# Side-chain swaps in an antibody Fv against a Clostridium DUF1659 domain-containing protein

Target sequence: MITKTVNEVNLNIIYNKGKDDKGKDIIKSQRFKNVNLNLGDDVLYEMGKSLSDLINYGIISIDKEENSVLSKDSE

Starting Fv: VH: QVQLVQSGAEVKKPGASVKVSCKASGYTSYIGFSHWVRQAPGQGLEWMGYIVILSGRTSYHQNFKDRVTMTRDTSISTAYMELSRLRSDDTAVYYCARLEIGLSNDNNPYIWGQGTTVTVSS VL: DIVMSQSPSSLSASVGDRVTITCKSSQSLLDSSNGKNALAWYQQKPGKSPKLLIYWASTRASGVPDRFSGSGSGTDFTLTISSLQPEDFATYYCQQGQLRLTFGQGTKLEIK

The predicted pose of the binder on its target:
Amino acid sequence: MITKTVNEVNLNIIYNKGKDDKGKDIIKSQRFKNVNLNLGDDVLYEMGKSLSDLINYGIISIDKEENSVLSKDSE
Amino acid sequence: QVQLVQSGAEVKKPGASVKVSCKASGYTSYIGFSHWVRQAPGQGLEWMGYIVILSGRTSYHQNFKDRVTMTRDTSISTAYMELSRLRSDDTAVYYCARLEIGLSNDNNPYIWGQGTTVTVSS
Amino acid sequence: DIVMSQSPSSLSASVGDRVTITCKSSQSLLDSSNGKNALAWYQQKPGKSPKLLIYWASTRASGVPDRFSGSGSGTDFTLTISSLQPEDFATYYCQQGQLRLTFGQGTKLEIK
């Protein structure tokens, strides 16, 4: 039996820093690493909005990144 | 471990305001949410709202939104709850509870203050 | 707002008894993104702040004895104390959410 265990969650704010010299959007991210594993997505989103207040560019998205360990019971 | 220490008991008259403080003590400072919950004598727990410590964003319960103001001073790690136009039925113990956002050692995301008794009487 | 209803409102029991407290929500507390229910249980003794026992419906908080267990899903939740101890006489609250919170009205557990 394969078990998945979430062991790290990061909050990542994606924003548009403007355009390059060819007129294409410059997409950047600001990552807040290792948030509490016992938080629901509504809390994480509200925190993401608070972090977005500190970014002076157009906000594209608030992303949740999960890292998980896979393990096998018979091993 | 962070501890929350609240300001002392208050006695107020109807129509006045009260401002309760909640200071995070210890050498570790966490980014989090400060919730405020009150409990009238013999009654249950009543959620009033929260403030996000980092940004100052607030969300208030509808029953309090026209009388409550939550603020913070990050330089002294303190959150505040002010309730205006006090009535006798605002007599209660007022608790702060902090929801920690950053890395946690354990599975308990909440830390509670000791409570502040506010008595409103003529 | 989500309404939380506890049953019973009060309960008399003896040391060693198995007790069960139920909590019902007006809406499902299941978070479809993680498969967990945003439901917590608290213990409160007179003159003290609430103490977290259970969160995510069934996860025991650090330092909480194994005689406390939580179960349930969706709208129906149960706190069980398998063998009541003298220090367990208190008022118990269920609470939904982590952002905008709602508490049940409480269940007072008294010594018989």

The site comprises a target loop, N34 to G40, and the helical surface from D41 to L54. CDR1 and CDR2 of the heavy chain (HC) cover the helix, HC CDR3 follows the loop, and the light chain (LC) sits where loop and helix meet. Antibody residues carry HC or LC and are numbered sequentially along each chain; unprefixed residues belong to the target.

All structures and binding outcomes here are computed, not measured. Each mutant derives from, and is compared with, the best design so far, called the parent.

## HC CDR3 and the surrounding contacts

Mutant 1 swaps HC I to V at position 101, HC L to G at position 103 and LC Y to E at framework position 55. HC I101 touches L39 and M47 and pairs with the N36 backbone, HC L103 rests on N34, and LC Y55 hydrogen-bonds to N38. If these swaps go ahead, the starting Fv is predicted to be outperformed, so the mutant becomes the parent. HC V101 keeps the same contacts, HC G103 gains a backbone hydrogen bond with N34, and LC E55 touches N38 without bonding. Glycine's flexibility may let the backbones pair, though no swap is isolated.

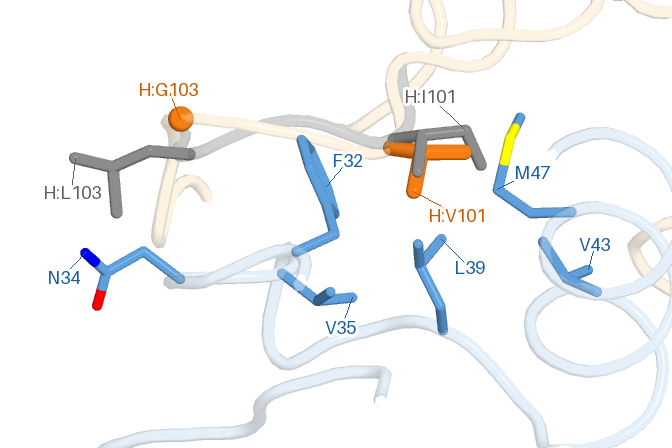
HC I to V at 101 and L to G at 103 (old gray, new orange) beside target N34, L39 and M47 (blue). These views use one predicted model apiece and draw its polar contacts as dashes; some don't hold up in repeat predictions, and the text doesn't count them.

Mutant 2 swaps HC V to L at position 52, HC V to Y at position 101 and LC Q to H at position 98. HC V52 touches M47 and S50, HC V101 bridges loop and helix, and LC Q98 bonds to the N38 and G40 backbone. Predicted affinity trails the parent's by far. HC Y101 reaches L11, F32 and V35 but abandons N36, while LC H98 merely touches V43. The added reach apparently cannot replace the hold on the loop.

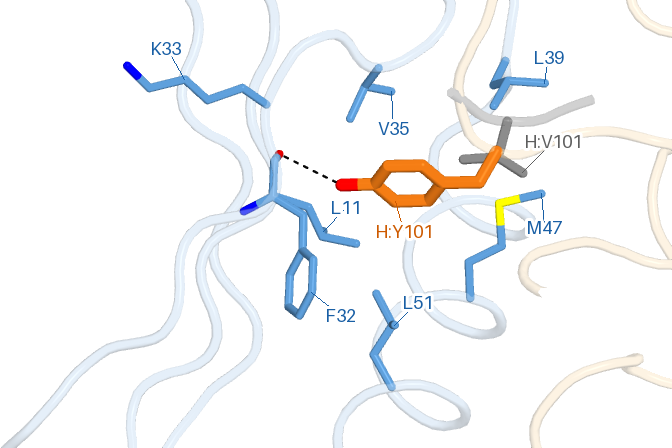
HC V to Y at 101 among L11, F32, V35 and M47.

Mutant 3 swaps HC F to Y at position 33, HC P to M at position 109 and LC L to V at position 99. HC F33 covers V43, E46 and M47, HC P109 touches L39, and LC L99 meets D42, V43 and E46. Grafting these onto the parent greatly loosens its modelled grip. No reliable pose emerges, so contacts cannot explain the loss; burying a tyrosine hydroxyl is one possible cost.

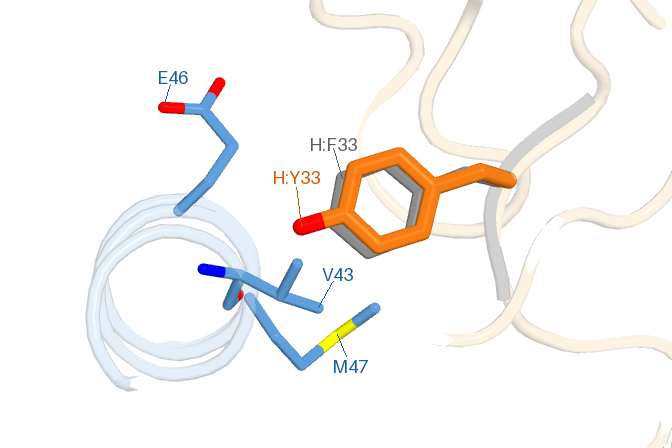
HC F to Y at 33, overlaid on the parent's pose, with V43, E46 and M47.

Mutant 4 swaps HC I to L at position 31, HC N to W at position 105 and LC E to H at position 55. The old residues touch F32, L37 and N38, respectively. With these swaps, the parent is expected to be roughly matched, and it is retained. HC L31 adds M47, HC W105 only grazes N36, and LC H55 stays against N38. Small gains and losses may cancel.

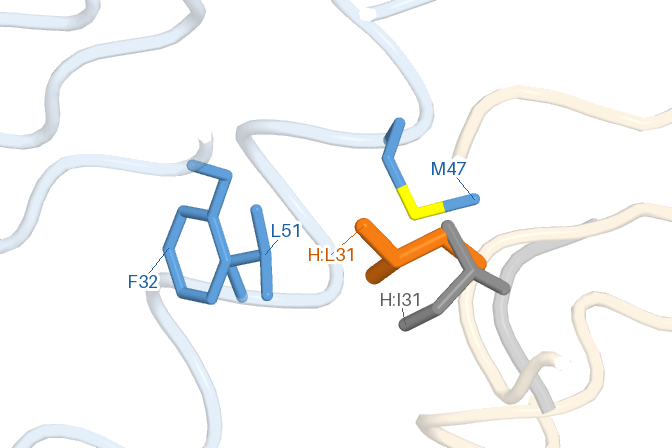
HC I to L at 31 with F32, M47 and L51.

Mutant 5 swaps HC V to L at position 52, HC L to M at position 99 and LC Q to L at position 98. HC V52 meets M47 and S50, HC L99 meets L39 and V43, and LC Q98 bonds to the loop backbone. Computed affinity falls far short of the parent's. HC L52 adds E46, but HC M99 loses L39 and LC L98 scarcely reaches G40 and V43. A leucine side chain cannot supply glutamine's hydrogen bonds, which may contribute.

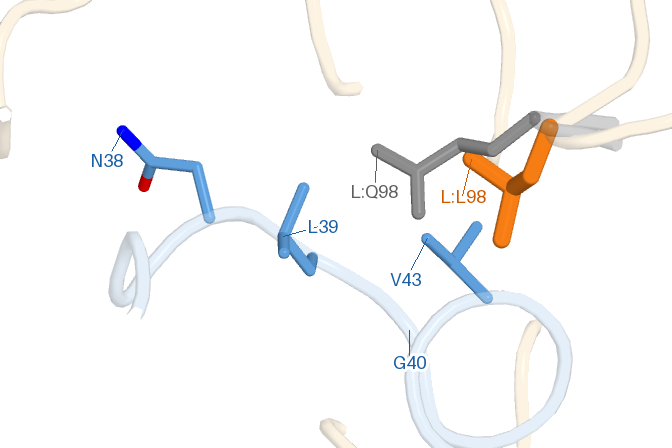
LC Q to L at 98 with N38, L39, G40 and V43.

Mutant 6 swaps HC V to H at position 101, LC D to H at position 31 and LC Q to T at position 98. HC V101 and LC Q98 both engage L39 and the loop backbone, whereas LC D31 skims G40 and D41. The graft sharply weakens the predicted grip. HC H101 loses N36 and M47, LC T98 bonds to D42 instead of the loop, and LC H31 remains peripheral. Polar histidine probably suits the nonpolar L39 and M47 surface poorly.

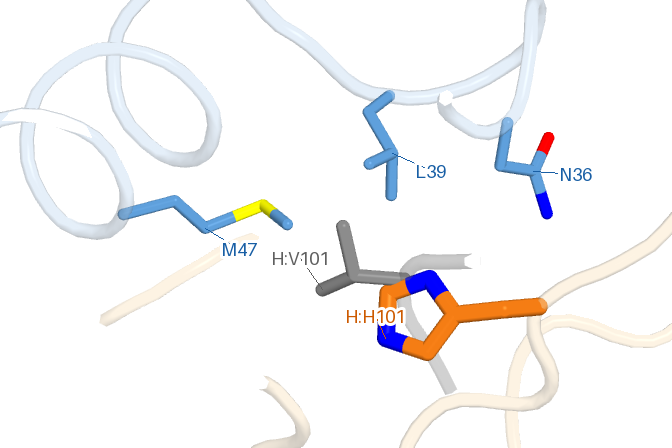
HC V to H at 101 with N36, L39 and M47, the parent overlaid on the mutant's pose.

## The helical face and its border

Mutant 7 swaps only HC L to W at position 54, where leucine lies against target L51 and L54. If this swap is made, the parent is predicted to remain much the better binder. HC W54 contacts M47, S50 and L51 but leaves target L54. Nearby, HC Y50 loses its bond to E46 and HC V52 loses M47. The bulky indole likely disturbs how CDR2 sits on the helix.

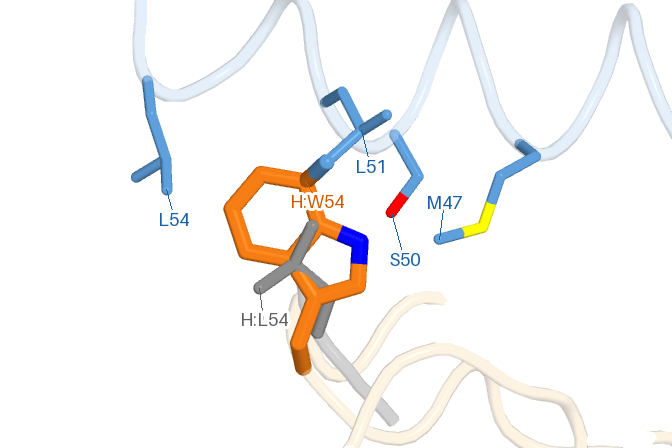
HC L to W at 54 with target M47, S50, L51 and L54.

Mutant 8 swaps only HC G to A at position 32, where glycine lightly brushes M47. The predicted affinity exceeds that of the parent, and the swap is carried forward. HC A32 also just brushes M47, so contacts do not explain the gain. Alanine restricts the backbone more than glycine and may steady CDR1 beside HC F33.

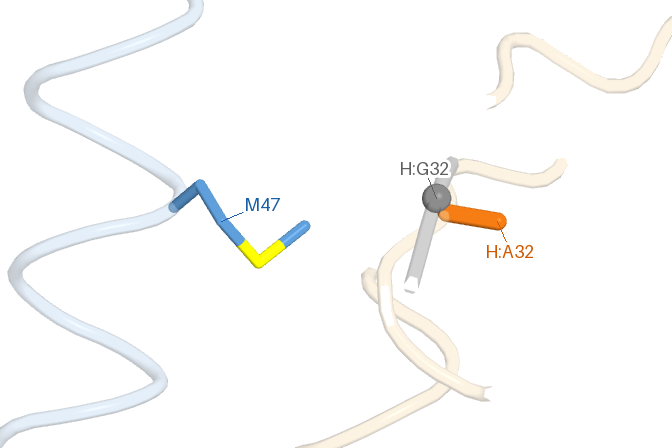
HC G to A at 32 beside M47.

Mutant 9 swaps HC I to V at position 31, HC F to W at position 33 and LC Q to L at position 98. HC I31 touches F32 and M47, HC F33 covers the helix, and LC Q98 bonds to N38 and G40. Adding these to the parent greatly loosens its computed grip. The mutant cannot be placed with confidence, so crowding by tryptophan and missing glutamine bonds remain conjectures.

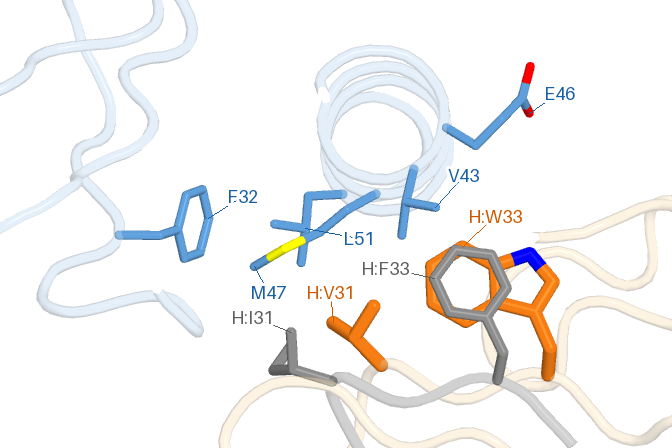
HC F to W at 33 and I to V at 31 with F32, V43, E46 and M47.

Mutant 10 swaps HC L to F at position 54, HC V to L at position 101 and LC E to Y at position 55. HC L54 meets target S50, L51 and L54, HC V101 meets V35, N36, L39 and M47, and LC E55 meets N38. With these in place, the parent is expected to be the far better binder. HC F54 loses target L54, HC L101 loses V35, and LC Y55 keeps N38. HC F33 and HC V52 also leave M47. As with tryptophan, a ring at HC position 54 may unsettle neighbouring packing.

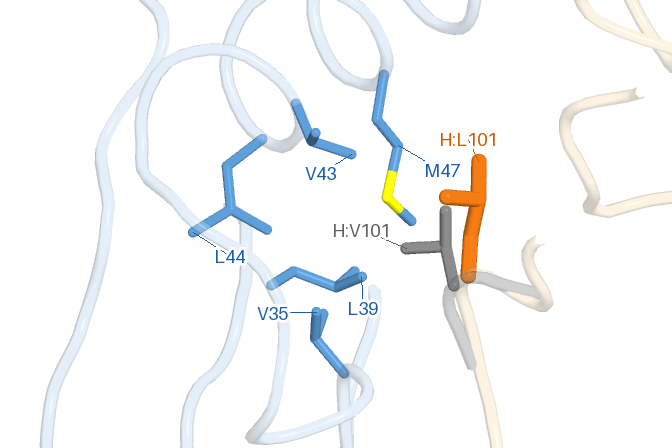
HC V to L at 101 with V35, L39 and M47.

Mutant 11 swaps HC Y to S at position 50, HC V to Y at position 101 and LC L to Y at position 99. HC Y50 bonds to E46, HC V101 bridges loop and helix, and LC L99 touches D42, V43 and E46. The modelled affinity lies far below the parent's. No dependable pose is available to interpret, although serine may be too short and the new tyrosines too large.

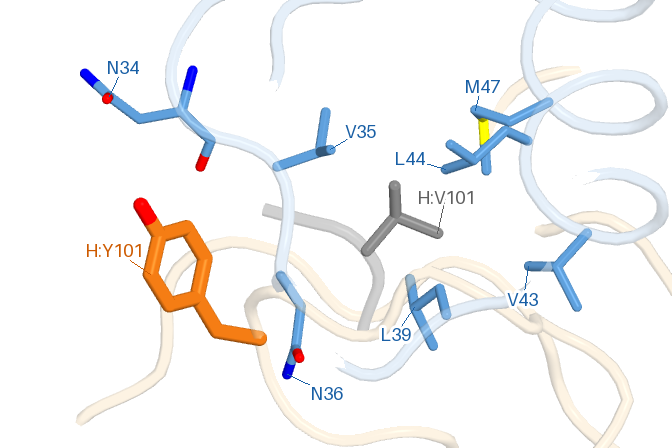
HC V to Y at 101, overlaid on the parent's pose, with V35, N36, L39 and M47.

Mutant 12 swaps HC Y to F at position 50, HC R to Y at position 57 and HC D to Y at position 106. HC Y50 bonds to E46, HC R57 forms a salt bridge with D53 near the like-charged K49, and the HC D106 backbone bonds to N38. Grafting these loosens the predicted grip. HC F50 hardly contacts E46, HC Y57 takes over that hydrogen bond, and the HC Y106 backbone bonds to N36. Losing the salt bridge, along with HC L99 packing, may outweigh any relief from K49 repulsion.

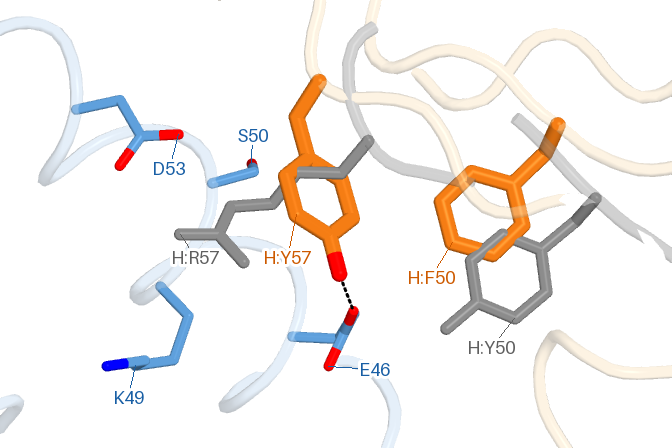
HC R to Y at 57 and Y to F at 50 with E46, K49, S50 and D53.

## The loop from N34 to G40

Mutant 13 swaps HC L to V at position 99, HC D to A at position 106 and LC W to Y at position 56. HC L99 touches L39 and V43, HC D106 bonds to N38, and LC W56 bonds to the N38 backbone and covers G40. If these go ahead, the parent is predicted to bind far better than the mutant. HC V99 has no stable contact, HC A106 shifts to N36, and LC Y56 retains only packing against N38. The smaller side chains probably leave the loop's junction with the helix poorly supported.

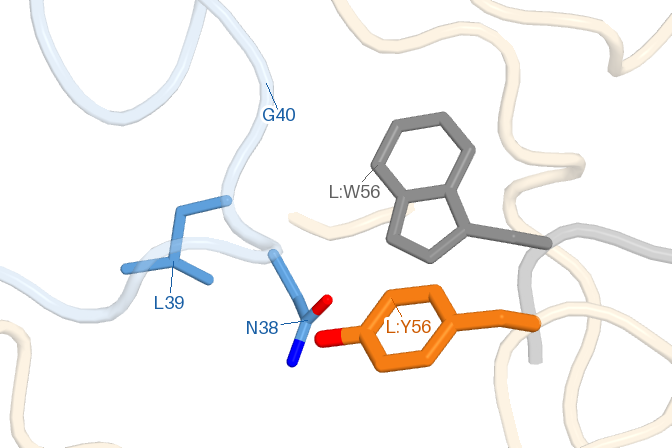
LC W to Y at 56 with N38, L39 and G40.

Mutant 14 swaps HC V to I at position 101, HC G to L at position 103 and LC E to Y at position 55, restoring the starting residues there. HC V101 and HC G103 pair with the loop backbone, and LC E55 touches N38. Computed affinity trails the parent's. HC I101 loses packing against V35, HC L103 trades the N34 pairing for a bond to N36, and LC Y55 regains its N38 bond. This agrees with mutant 1, again without separating the swaps.

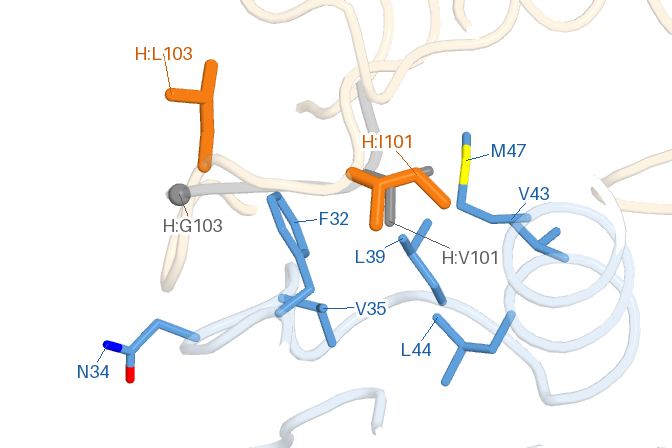
HC V to I at 101 and G to L at 103 with N34, V35, L39 and M47.

Mutant 15 swaps HC I to L at position 31, HC G to F at position 102 and HC D to G at position 106. HC I31 touches F32 and M47, HC G102 skims F32 and N34 to N36, and HC D106 bonds to N38. The graft improves the predicted grip, making this mutant the parent. HC F102 lies against N34 and V35, HC L31 keeps M47, and HC G106 grazes the loop. HC G103 loses its N34 pairing, but HC N105 bonds to N36 and HC N107 engages L39 and G40. The ring may fill unused space while glycine lets CDR3 resettle.

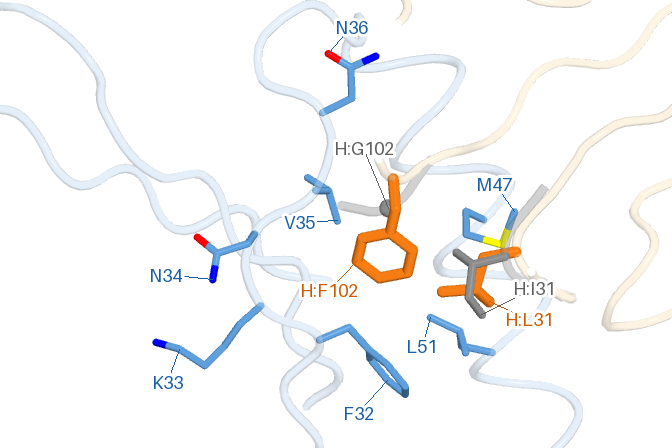
HC G to F at 102 and I to L at 31 with F32, N34, V35 and M47.

Mutant 16 swaps HC F to G at position 102, HC N to G at position 107 and LC Q to E at position 98. HC F102 covers N34 and V35, HC N107 holds L39 and G40, and LC Q98 now rests on D42. With these swaps, the parent is expected to stay the better binder. HC G102 only brushes N34, and the HC G107 backbone bonds to N38. LC E98 bonds to the D42 backbone but brings like charges together. Lost packing and repulsion plausibly both contribute.

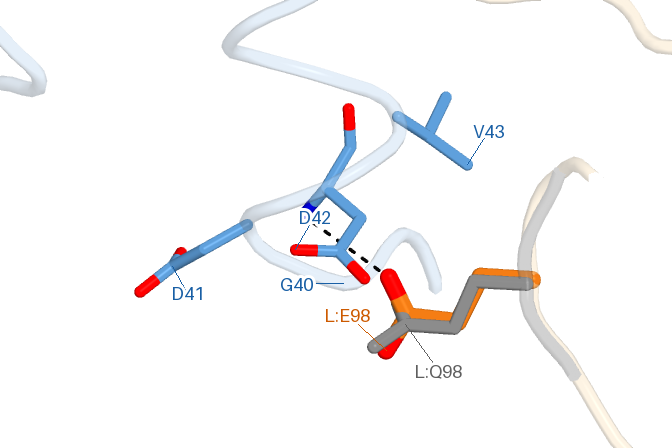
LC Q to E at 98 with G40, D41, D42 and V43.

## The whole interface

Mutant 15 is the best design overall, with a confidently modelled interface and predicted binding far better than the starting Fv's. It accumulates HC L31, A32, V101, F102, G103 and G106, all on the heavy chain, together with LC E55.

Final Fv: VH: QVQLVQSGAEVKKPGASVKVSCKASGYTSYLAFSHWVRQAPGQGLEWMGYIVILSGRTSYHQNFKDRVTMTRDTSISTAYMELSRLRSDDTAVYYCARLEVFGSNGNNPYIWGQGTTVTVSS VL: DIVMSQSPSSLSASVGDRVTITCKSSQSLLDSSNGKNALAWYQQKPGKSPKLLIEWASTRASGVPDRFSGSGSGTDFTLTISSLQPEDFATYYCQQGQLRLTFGQGTKLEIK

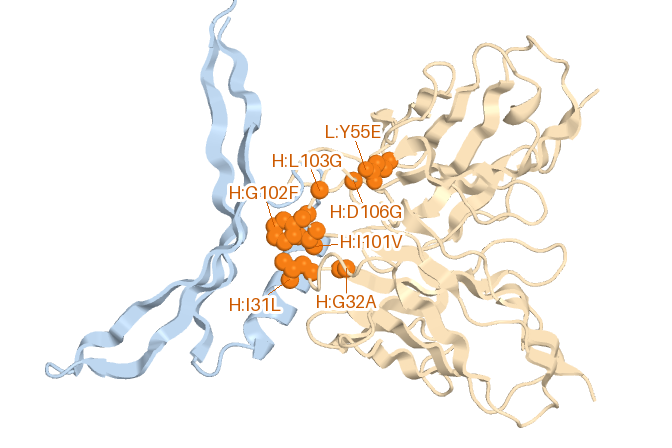
The final complex, with the target pale blue, the binder pale orange and side chains that differ from the start as orange spheres.

On the helix, the predictions favor closely fitted nonpolar side chains: HC F33 and LC L99 around V43 and E46, and HC L54 against target L51 and L54. Polar partners flank them, with HC Y50 serving E46, HC S55 serving S50 and HC R57 serving D53. Single swaps support alanine over glycine at HC position 32 and leucine over tryptophan at HC position 54.

Along the loop, they favor backbone hydrogen bonds and packing around L39. Compact HC V101, aromatic HC F102, the amide of HC N107 and the indole of LC W56 hold this stretch, with glycines at HC positions 103 and 106. These preferences rest on combined swaps and are less certain. With the same caveat, the predictions disfavor rings at HC position 101, larger rings at HC position 33, shortening HC L99 and replacing LC Q98.